Client: A cysteine on a loop stands out at this site on the target, a bacterial SUF system NifU family Fe-S cluster assembly protein.

The target sequence is: MSLEDLYRSVILDHYRSARNKGTIENPDFHAIGDNPACGDQLEVFISFSKDGTVGDVKWNGEGCAICCASSSIMTESVKEKSKQQIFELCEKVKRLIKGEPLDPSEKDDLGELVVLEGVSKFPVRVKCATLPWVSIEIALQGKKEASTE

The starting antibody Fv is: VH: EVQLQESGPSLVKPSQTLSLTCSVTGDSIIWENWSWIRKFPGNKLEYMGYISFDGGTYYHPSLKSRISITRDTSKNQYYLQLNSVTTEDTATYYCASGSLAVWGAGTTVTVSS VL: DIVLTQSPATLSVTPGDSVSLSCRASQSVERKLHWYQQKSHESPRLLIKYASTRQSGIPSRFSGSGSGTDFTLSINSVETEDFGMYFCQQSYNDNRTFGGGTKLEIK

Predicted complex (target, then binder):
Amino acid sequence: MSLEDLYRSVILDHYRSARNKGTIENPDFHAIGDNPACGDQLEVFISFSKDGTVGDVKWNGEGCAICCASSSIMTESVKEKSKQQIFELCEKVKRLIKGEPLDPSEKDDLGELVVLEGVSKFPVRVKCATLPWVSIEIALQGKKEASTE
Amino acid sequence: EVQLQESGPSLVKPSQTLSLTCSVTGDSIIWENWSWIRKFPGNKLEYMGYISFDGGTYYHPSLKSRISITRDTSKNQYYLQLNSVTTEDTATYYCASGSLAVWGAGTTVTVSS
Amino acid sequence: DIVLTQSPATLSVTPGDSVSLSCRASQSVERKLHWYQQKSHESPRLLIKYASTRQSGIPSRFSGSGSGTDFTLSINSVETEDFGMYFCQQSYNDNRTFGGGTKLEIK
């Protein structure tokens, strides 16, 4: 089984399941992400538990299959992480999606997320895949709007 | 950048099948939904349908019996086929991305004897 | 099916005027309402997406507002290049209905 076949399978699974799609009333952090190149727009919502880890996370919006799948993947991946762990994860995932180098220990940290490396072959879709990750970072910084421009 | 270009006949006789091609450059068609839209004389726009990135299709109910949207991923093209055309199908036909953010230049098709 | 009703059908103005174009949906489309400009012999151009988000490259004199059933496109200080057709379009369901259009023309 090629990495490309696994990548397509993971994208289709997350696109169809749309895990954690929805909204949060009175979230701790919220942002709207925009990708003007393909017209994608999404919202991200996140709230933390008393112990400083993610208590609830949601995304909502419309976009291409990759944007929706990446949002589903992102929200599953940030569950039970602290704010700092989310920033570290986002930094690694964004490098992976852009085709920038990661050392073996960084790839081990990403686990199943390494399949997102397949997006780097499609420069137009890199912005689609990075949008939810940029959006959650911007939300956690207390800002309301993010763009992949 | 992503670019779309329609091609096909400018004149089709009634009862024949209209066949159009959309050529996509700057992106692979396998990651997006791709649409066909037409504009009638008098500036009325009609959304015709789309082919999704997994090969599924949606067709407007008014066209469902006559329309087919297909693709060839090896050529990075997708296609419109409209059967049994009449003069009412005279329009400018556009291909567009699924979000309708990127459009082709359009091709005018006249249905006439 | 979701019907989008645009008004007025024609709007005649002098460059420099500020105008508002209306789009009313027959049922709620939430914020999934988009605005396009089409000049003669050109393809439609996306101006505003999701009711109020300006597409990249669109001048700031264009803005959108509304949600549910009532939507407005505003053009602050119309320029000569703005004359043409304006369409609203919904993506709430797969029918992707367009409005009938508003023609913006020079007075």

Consultant: That cysteine is target C38. Binder residues are marked heavy or light, and numbering is sequential along each chain, not by an antibody scheme. All structures and outcomes here are computed predictions, so real binding may differ.

Client: What happens with heavy S99N?

Consultant: It is predicted to be harmless, with no clear gain. Heavy S99, in CDR-H3, hydrogen bonds to the backbone of target C38. Asparagine keeps that bond and adds one to target D40, to no evident benefit. The parent sequence, meaning the best design so far, keeps serine.

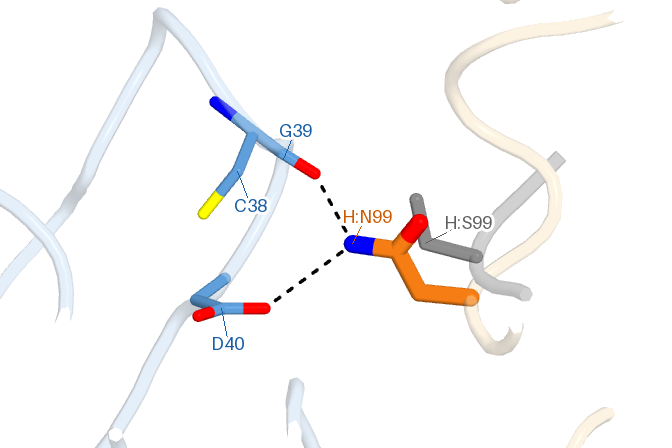
Heavy S99N beside target C38, G39 and D40, with the old side chain gray, the new one orange and target residues blue. These views use one predicted model apiece and draw its polar contacts as dashes; only those that persist from model to model count as bonds in the text.

Client: And heavy F53V, in CDR-H2?

Consultant: This variant is expected to be a stronger binder and becomes the parent sequence. Phenylalanine lies against target L12, Y15 and A65. Valine gives up target L12, keeps the others and makes a backbone hydrogen bond to target Y7. Nearby, heavy I30 gains target L3 and Y7, while heavy W31 trades target Y7 and R8 for L3. The smaller side chain may let the loops settle differently against the target helices.

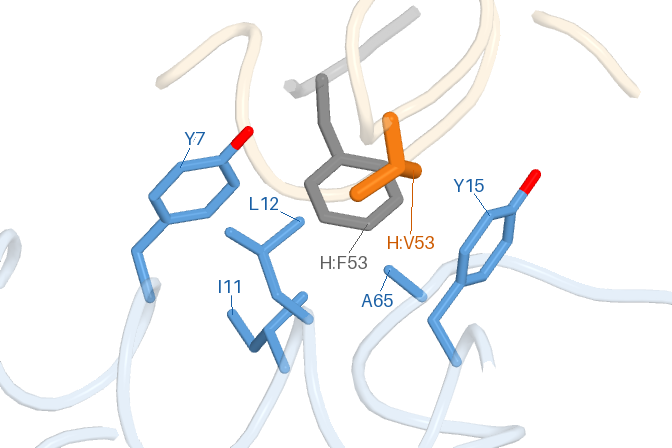
Heavy F53V with target Y7, L12, Y15 and A65.

Client: What about heavy E32M together with heavy S99R?

Consultant: The pair is predicted to be harmful and is dropped. In CDR-H1, heavy E32 touches target C64 and forms a salt bridge with target R125, whereas methionine retains only the cysteine contact. Heavy R99 exchanges the bond to target C38 for one to the backbone of target G39, plus a salt bridge with target E62. Losing the charge beside target R125 may be the cost, but neither substitution is isolated.

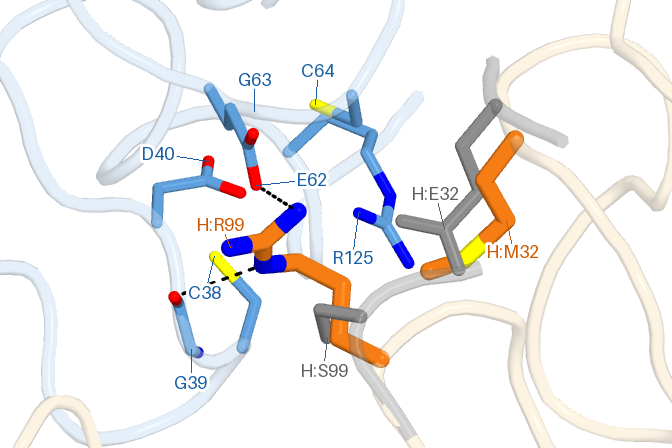
Heavy E32M and heavy S99R with target C38, G39, E62, C64 and R125.

Client: How does heavy E32D fare?

Consultant: It is predicted to be helpful and is carried forward. Like glutamate, aspartate contacts target C64 and pairs with target R125. Elsewhere, heavy S28 gains target F122, heavy I30 moves from target L3 and Y7 to R8, and heavy W31 leaves target L3. Perhaps the shorter acid holds the same salt bridge with the loop better placed.

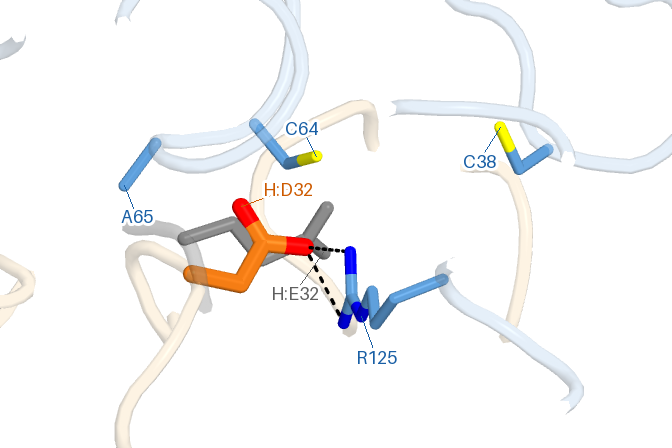
Heavy E32D with target C38, C64, A65 and R125.

Client: What does heavy S99N do in this parent sequence?

Consultant: Again it is predicted to be harmless, leaving things about level, so serine stays. Either residue bonds to the backbone of target C38, and here asparagine adds no bond to target D40. The amide seems to offer nothing useful beyond the hydroxyl.

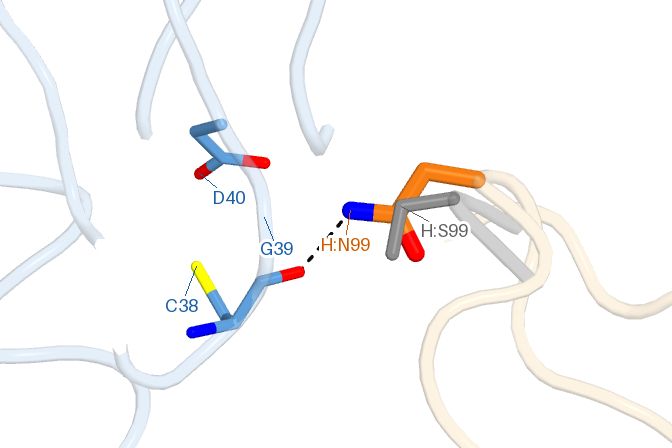
Heavy S99N near target C38, G39 and D40.

Client: And heavy D54G, in CDR-H2?

Consultant: That variant is expected to be a much weaker binder, and aspartate stays. Heavy D54 forms a salt bridge with target R16, while glycine only grazes target L12 and R16. Heavy W31 picks up target Y7. The lost charge pairing could matter, as could the extra flexibility glycine gives a loop.

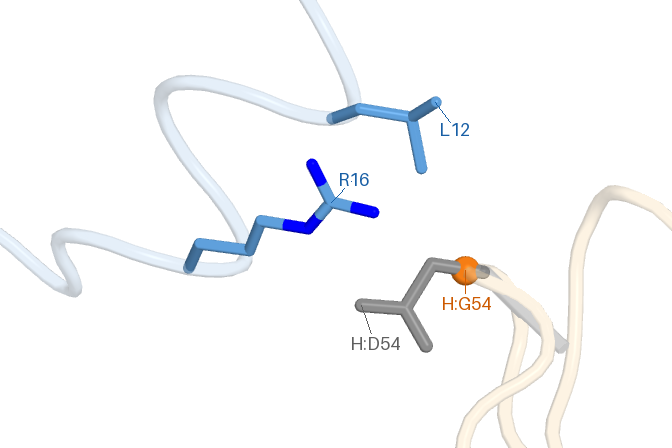
Heavy D54G with target L12 and R16.

Client: What comes of heavy W31F, in CDR-H1?

Consultant: The substitution is predicted to be helpful and joins the parent sequence. Tryptophan rests on target R8, I11, I66 and R125, with a backbone-to-backbone hydrogen bond to target A65. Phenylalanine loses target R8, keeps the rest, reaches target L6, V119 and F122, and adds a backbone bond to target I66. Heavy I30 returns from target R8 to L3 and Y7, and heavy D27 settles against target R125. The smaller ring probably fits this largely hydrophobic pocket better.

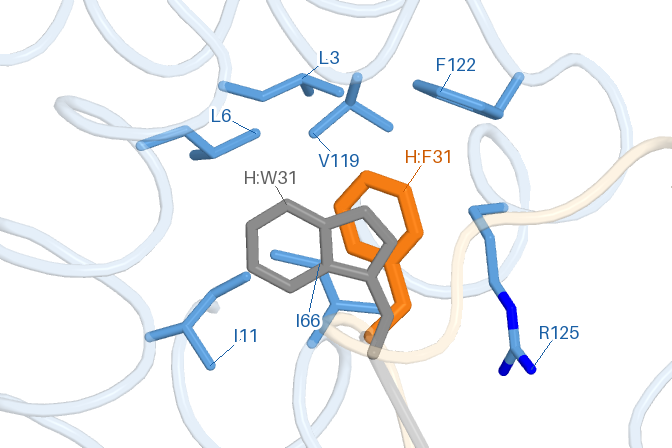
Heavy W31F among target L6, I11, I66, V119, F122 and R125.

Client: Suppose heavy F31W comes with light Q55N, in CDR-L2.

Consultant: The result is expected to be a weaker binder, so neither is kept. Tryptophan regains target R8 but loses target L6, V119 and R125, along with the backbone bond to target I66. Light Q55 lies against target P36, which the shorter asparagine scarcely reaches. Gains elsewhere, including a salt bridge from light K49 to target D34, apparently do not compensate. The earlier comparison suggests tryptophan contributes, while the light substitution's share is unknown.

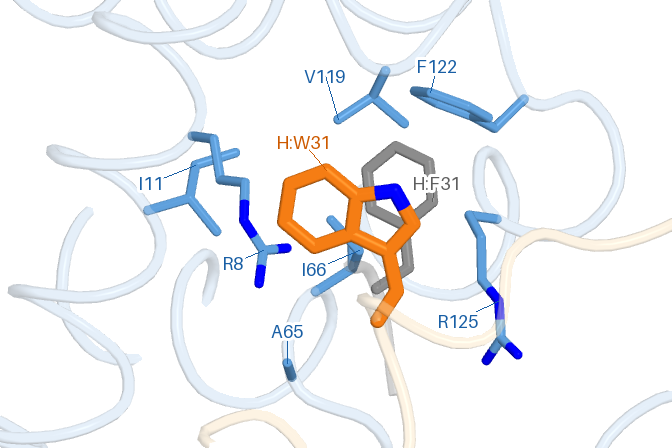
Heavy F31W with target R8, I11, A65, I66 and F122.

Client: And heavy F31Y with light Q55V?

Consultant: Together they are predicted to be harmful, and the parent sequence stands. Tyrosine keeps target I66, F122 and R125, meets target Y7 and hydrogen bonds to the backbone of target G118. However, it loses target L6, I11 and V119, and phenylalanine's backbone bonds. Light V55 only brushes the loop around target P36. The hydroxyl may pull the ring out of position, though either substitution could be responsible.

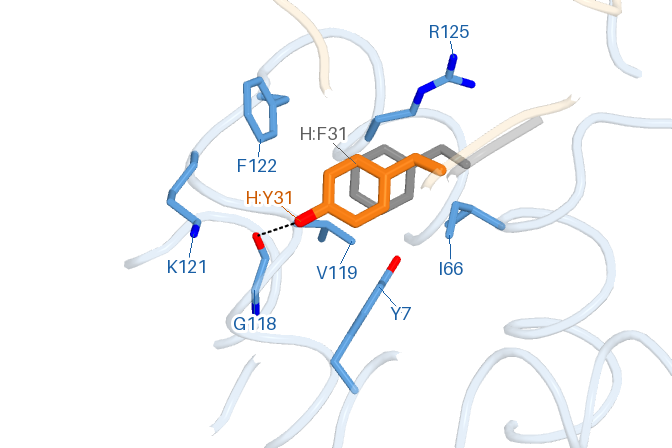
Heavy F31Y with target Y7, I66, G118, F122 and R125.

Client: What about heavy D27A, in CDR-H1?

Consultant: It is predicted to be very harmful and is discarded. Aspartate lies against target V124 and R125 and forms a salt bridge with that arginine, which alanine cannot do. The variant has no reliably predicted position on the target, so its contacts are unknown, and blaming the lost charge is an inference.

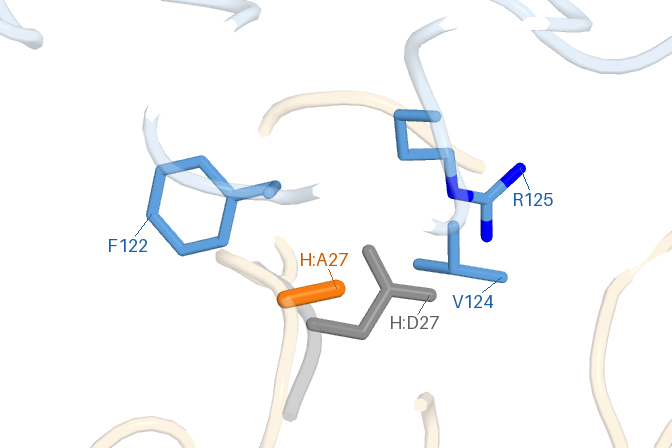
Heavy D27A, overlaid on the parent sequence's pose, with target F122, V124 and R125.

Client: How does heavy F31N compare?

Consultant: This one is expected to be a far weaker binder, so phenylalanine remains. Asparagine hydrogen bonds to target Y7 and still touches target I66 and R125, but loses target L6, I11, V119 and F122 and the backbone bonds. Heavy V53 also loses its bond to target Y7. A small polar group probably leaves the pocket poorly filled.

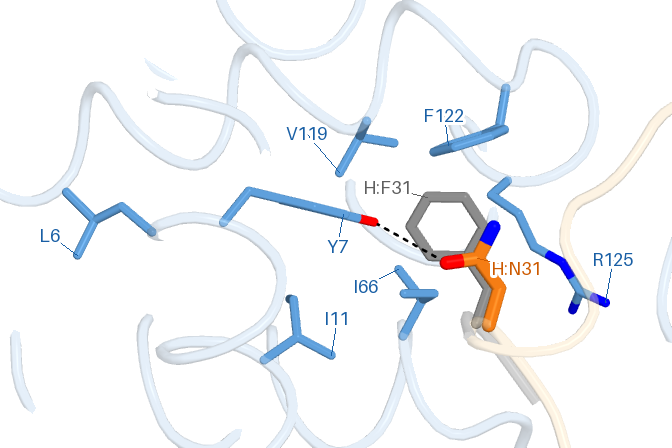
Heavy F31N with target L6, Y7, I11, I66, V119 and F122.

Client: What does heavy D54G do in the current parent sequence?

Consultant: It is again predicted to be very harmful and is not adopted. Here aspartate rests on target Y15 without a salt bridge, and glycine makes only glancing contact with target Y7, L12 and Y15. Farther away, heavy A101 loses target C38. Pairing with target R16 cannot explain both glycine results, so a looser loop or the loss of side-chain contact in general is more plausible.

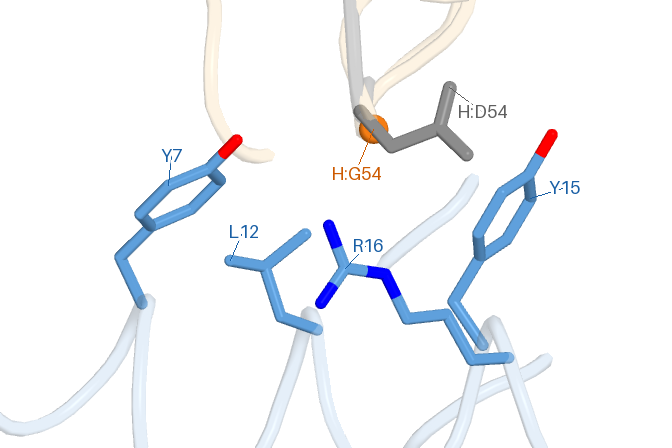
Heavy D54G with target Y7, L12, Y15 and R16.

Client: And heavy A101V with light Y50W?

Consultant: This variant is expected to be a stronger binder, and both substitutions are carried forward. In CDR-H3, valine touches target C38 as alanine does. In CDR-L2, tryptophan keeps tyrosine's contacts with the target strand residues Q41 and E62 and adds a hydrogen bond to the backbone of target G39. Heavy N33 also gains a bond to target Y15, and heavy D54 meets target R16. Fuller packing or the new bonds could help, but the credit cannot be divided.

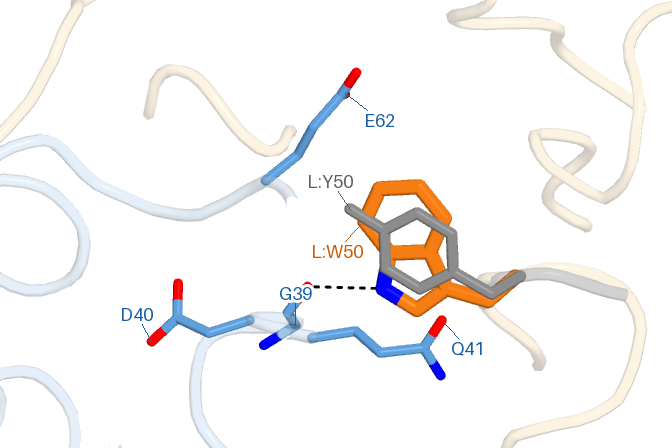
Light Y50W with target G39, D40, Q41 and E62.

Client: What about heavy I29L with heavy G55E?

Consultant: The pair is predicted to be helpful and enters the parent sequence. These positions, in CDR-H1 and CDR-H2 respectively, have no consistent contact with the target before or after. Heavy D54 shifts from target R16 to Y15, and heavy N33 loses its bond to target Y15. The contacts do not explain the gain.

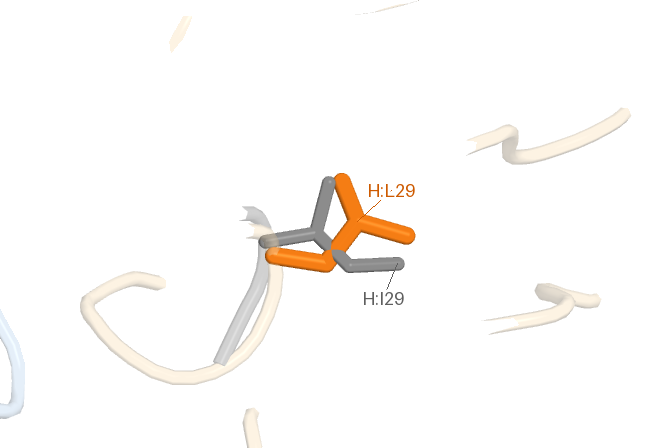
Heavy I29L, with no target residue near enough to be drawn.

Client: Which design comes out best overall?

Consultant: That variant, which is expected to be a much stronger binder than the start and has a confidently predicted interface. It carries heavy I29L, W31F, E32D, F53V, G55E and A101V, plus light Y50W.

Its sequence is: VH: EVQLQESGPSLVKPSQTLSLTCSVTGDSLIFDNWSWIRKFPGNKLEYMGYISVDEGTYYHPSLKSRISITRDTSKNQYYLQLNSVTTEDTATYYCASGSLVVWGAGTTVTVSS VL: DIVLTQSPATLSVTPGDSVSLSCRASQSVERKLHWYQQKSHESPRLLIKWASTRQSGIPSRFSGSGSGTDFTLSINSVETEDFGMYFCQQSYNDNRTFGGGTKLEIK

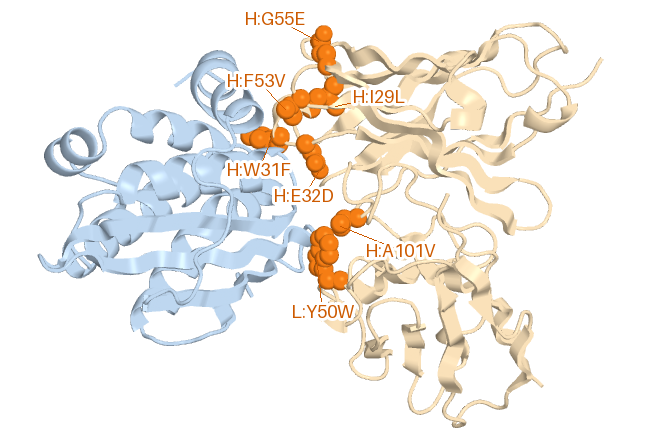
The final complex, with the target pale blue, the binder pale orange and side chains that differ from the start as orange spheres.

Client: So what does this target want from a binder?

Consultant: The predictions favor phenylalanine at heavy 31, in the pocket lined by target L6, I11, I66, V119 and F122, with aspartates at heavy 27 and 32 pairing with target R125. Beside target Y15, they favor compact valine at heavy 53 and aspartate at heavy 54. At target C38, serine suffices at heavy 99. Heavy V101 with light W50 is favored only as a pair, as is heavy L29 with heavy E55.

The clearest things to avoid are alanine at heavy 27, asparagine at heavy 31 and glycine at heavy 54, and tryptophan at heavy 31 is also disfavored. Tyrosine there, methionine at heavy 32, arginine at heavy 99 and shorter side chains at light 55 are suspect, but each appears only alongside another substitution.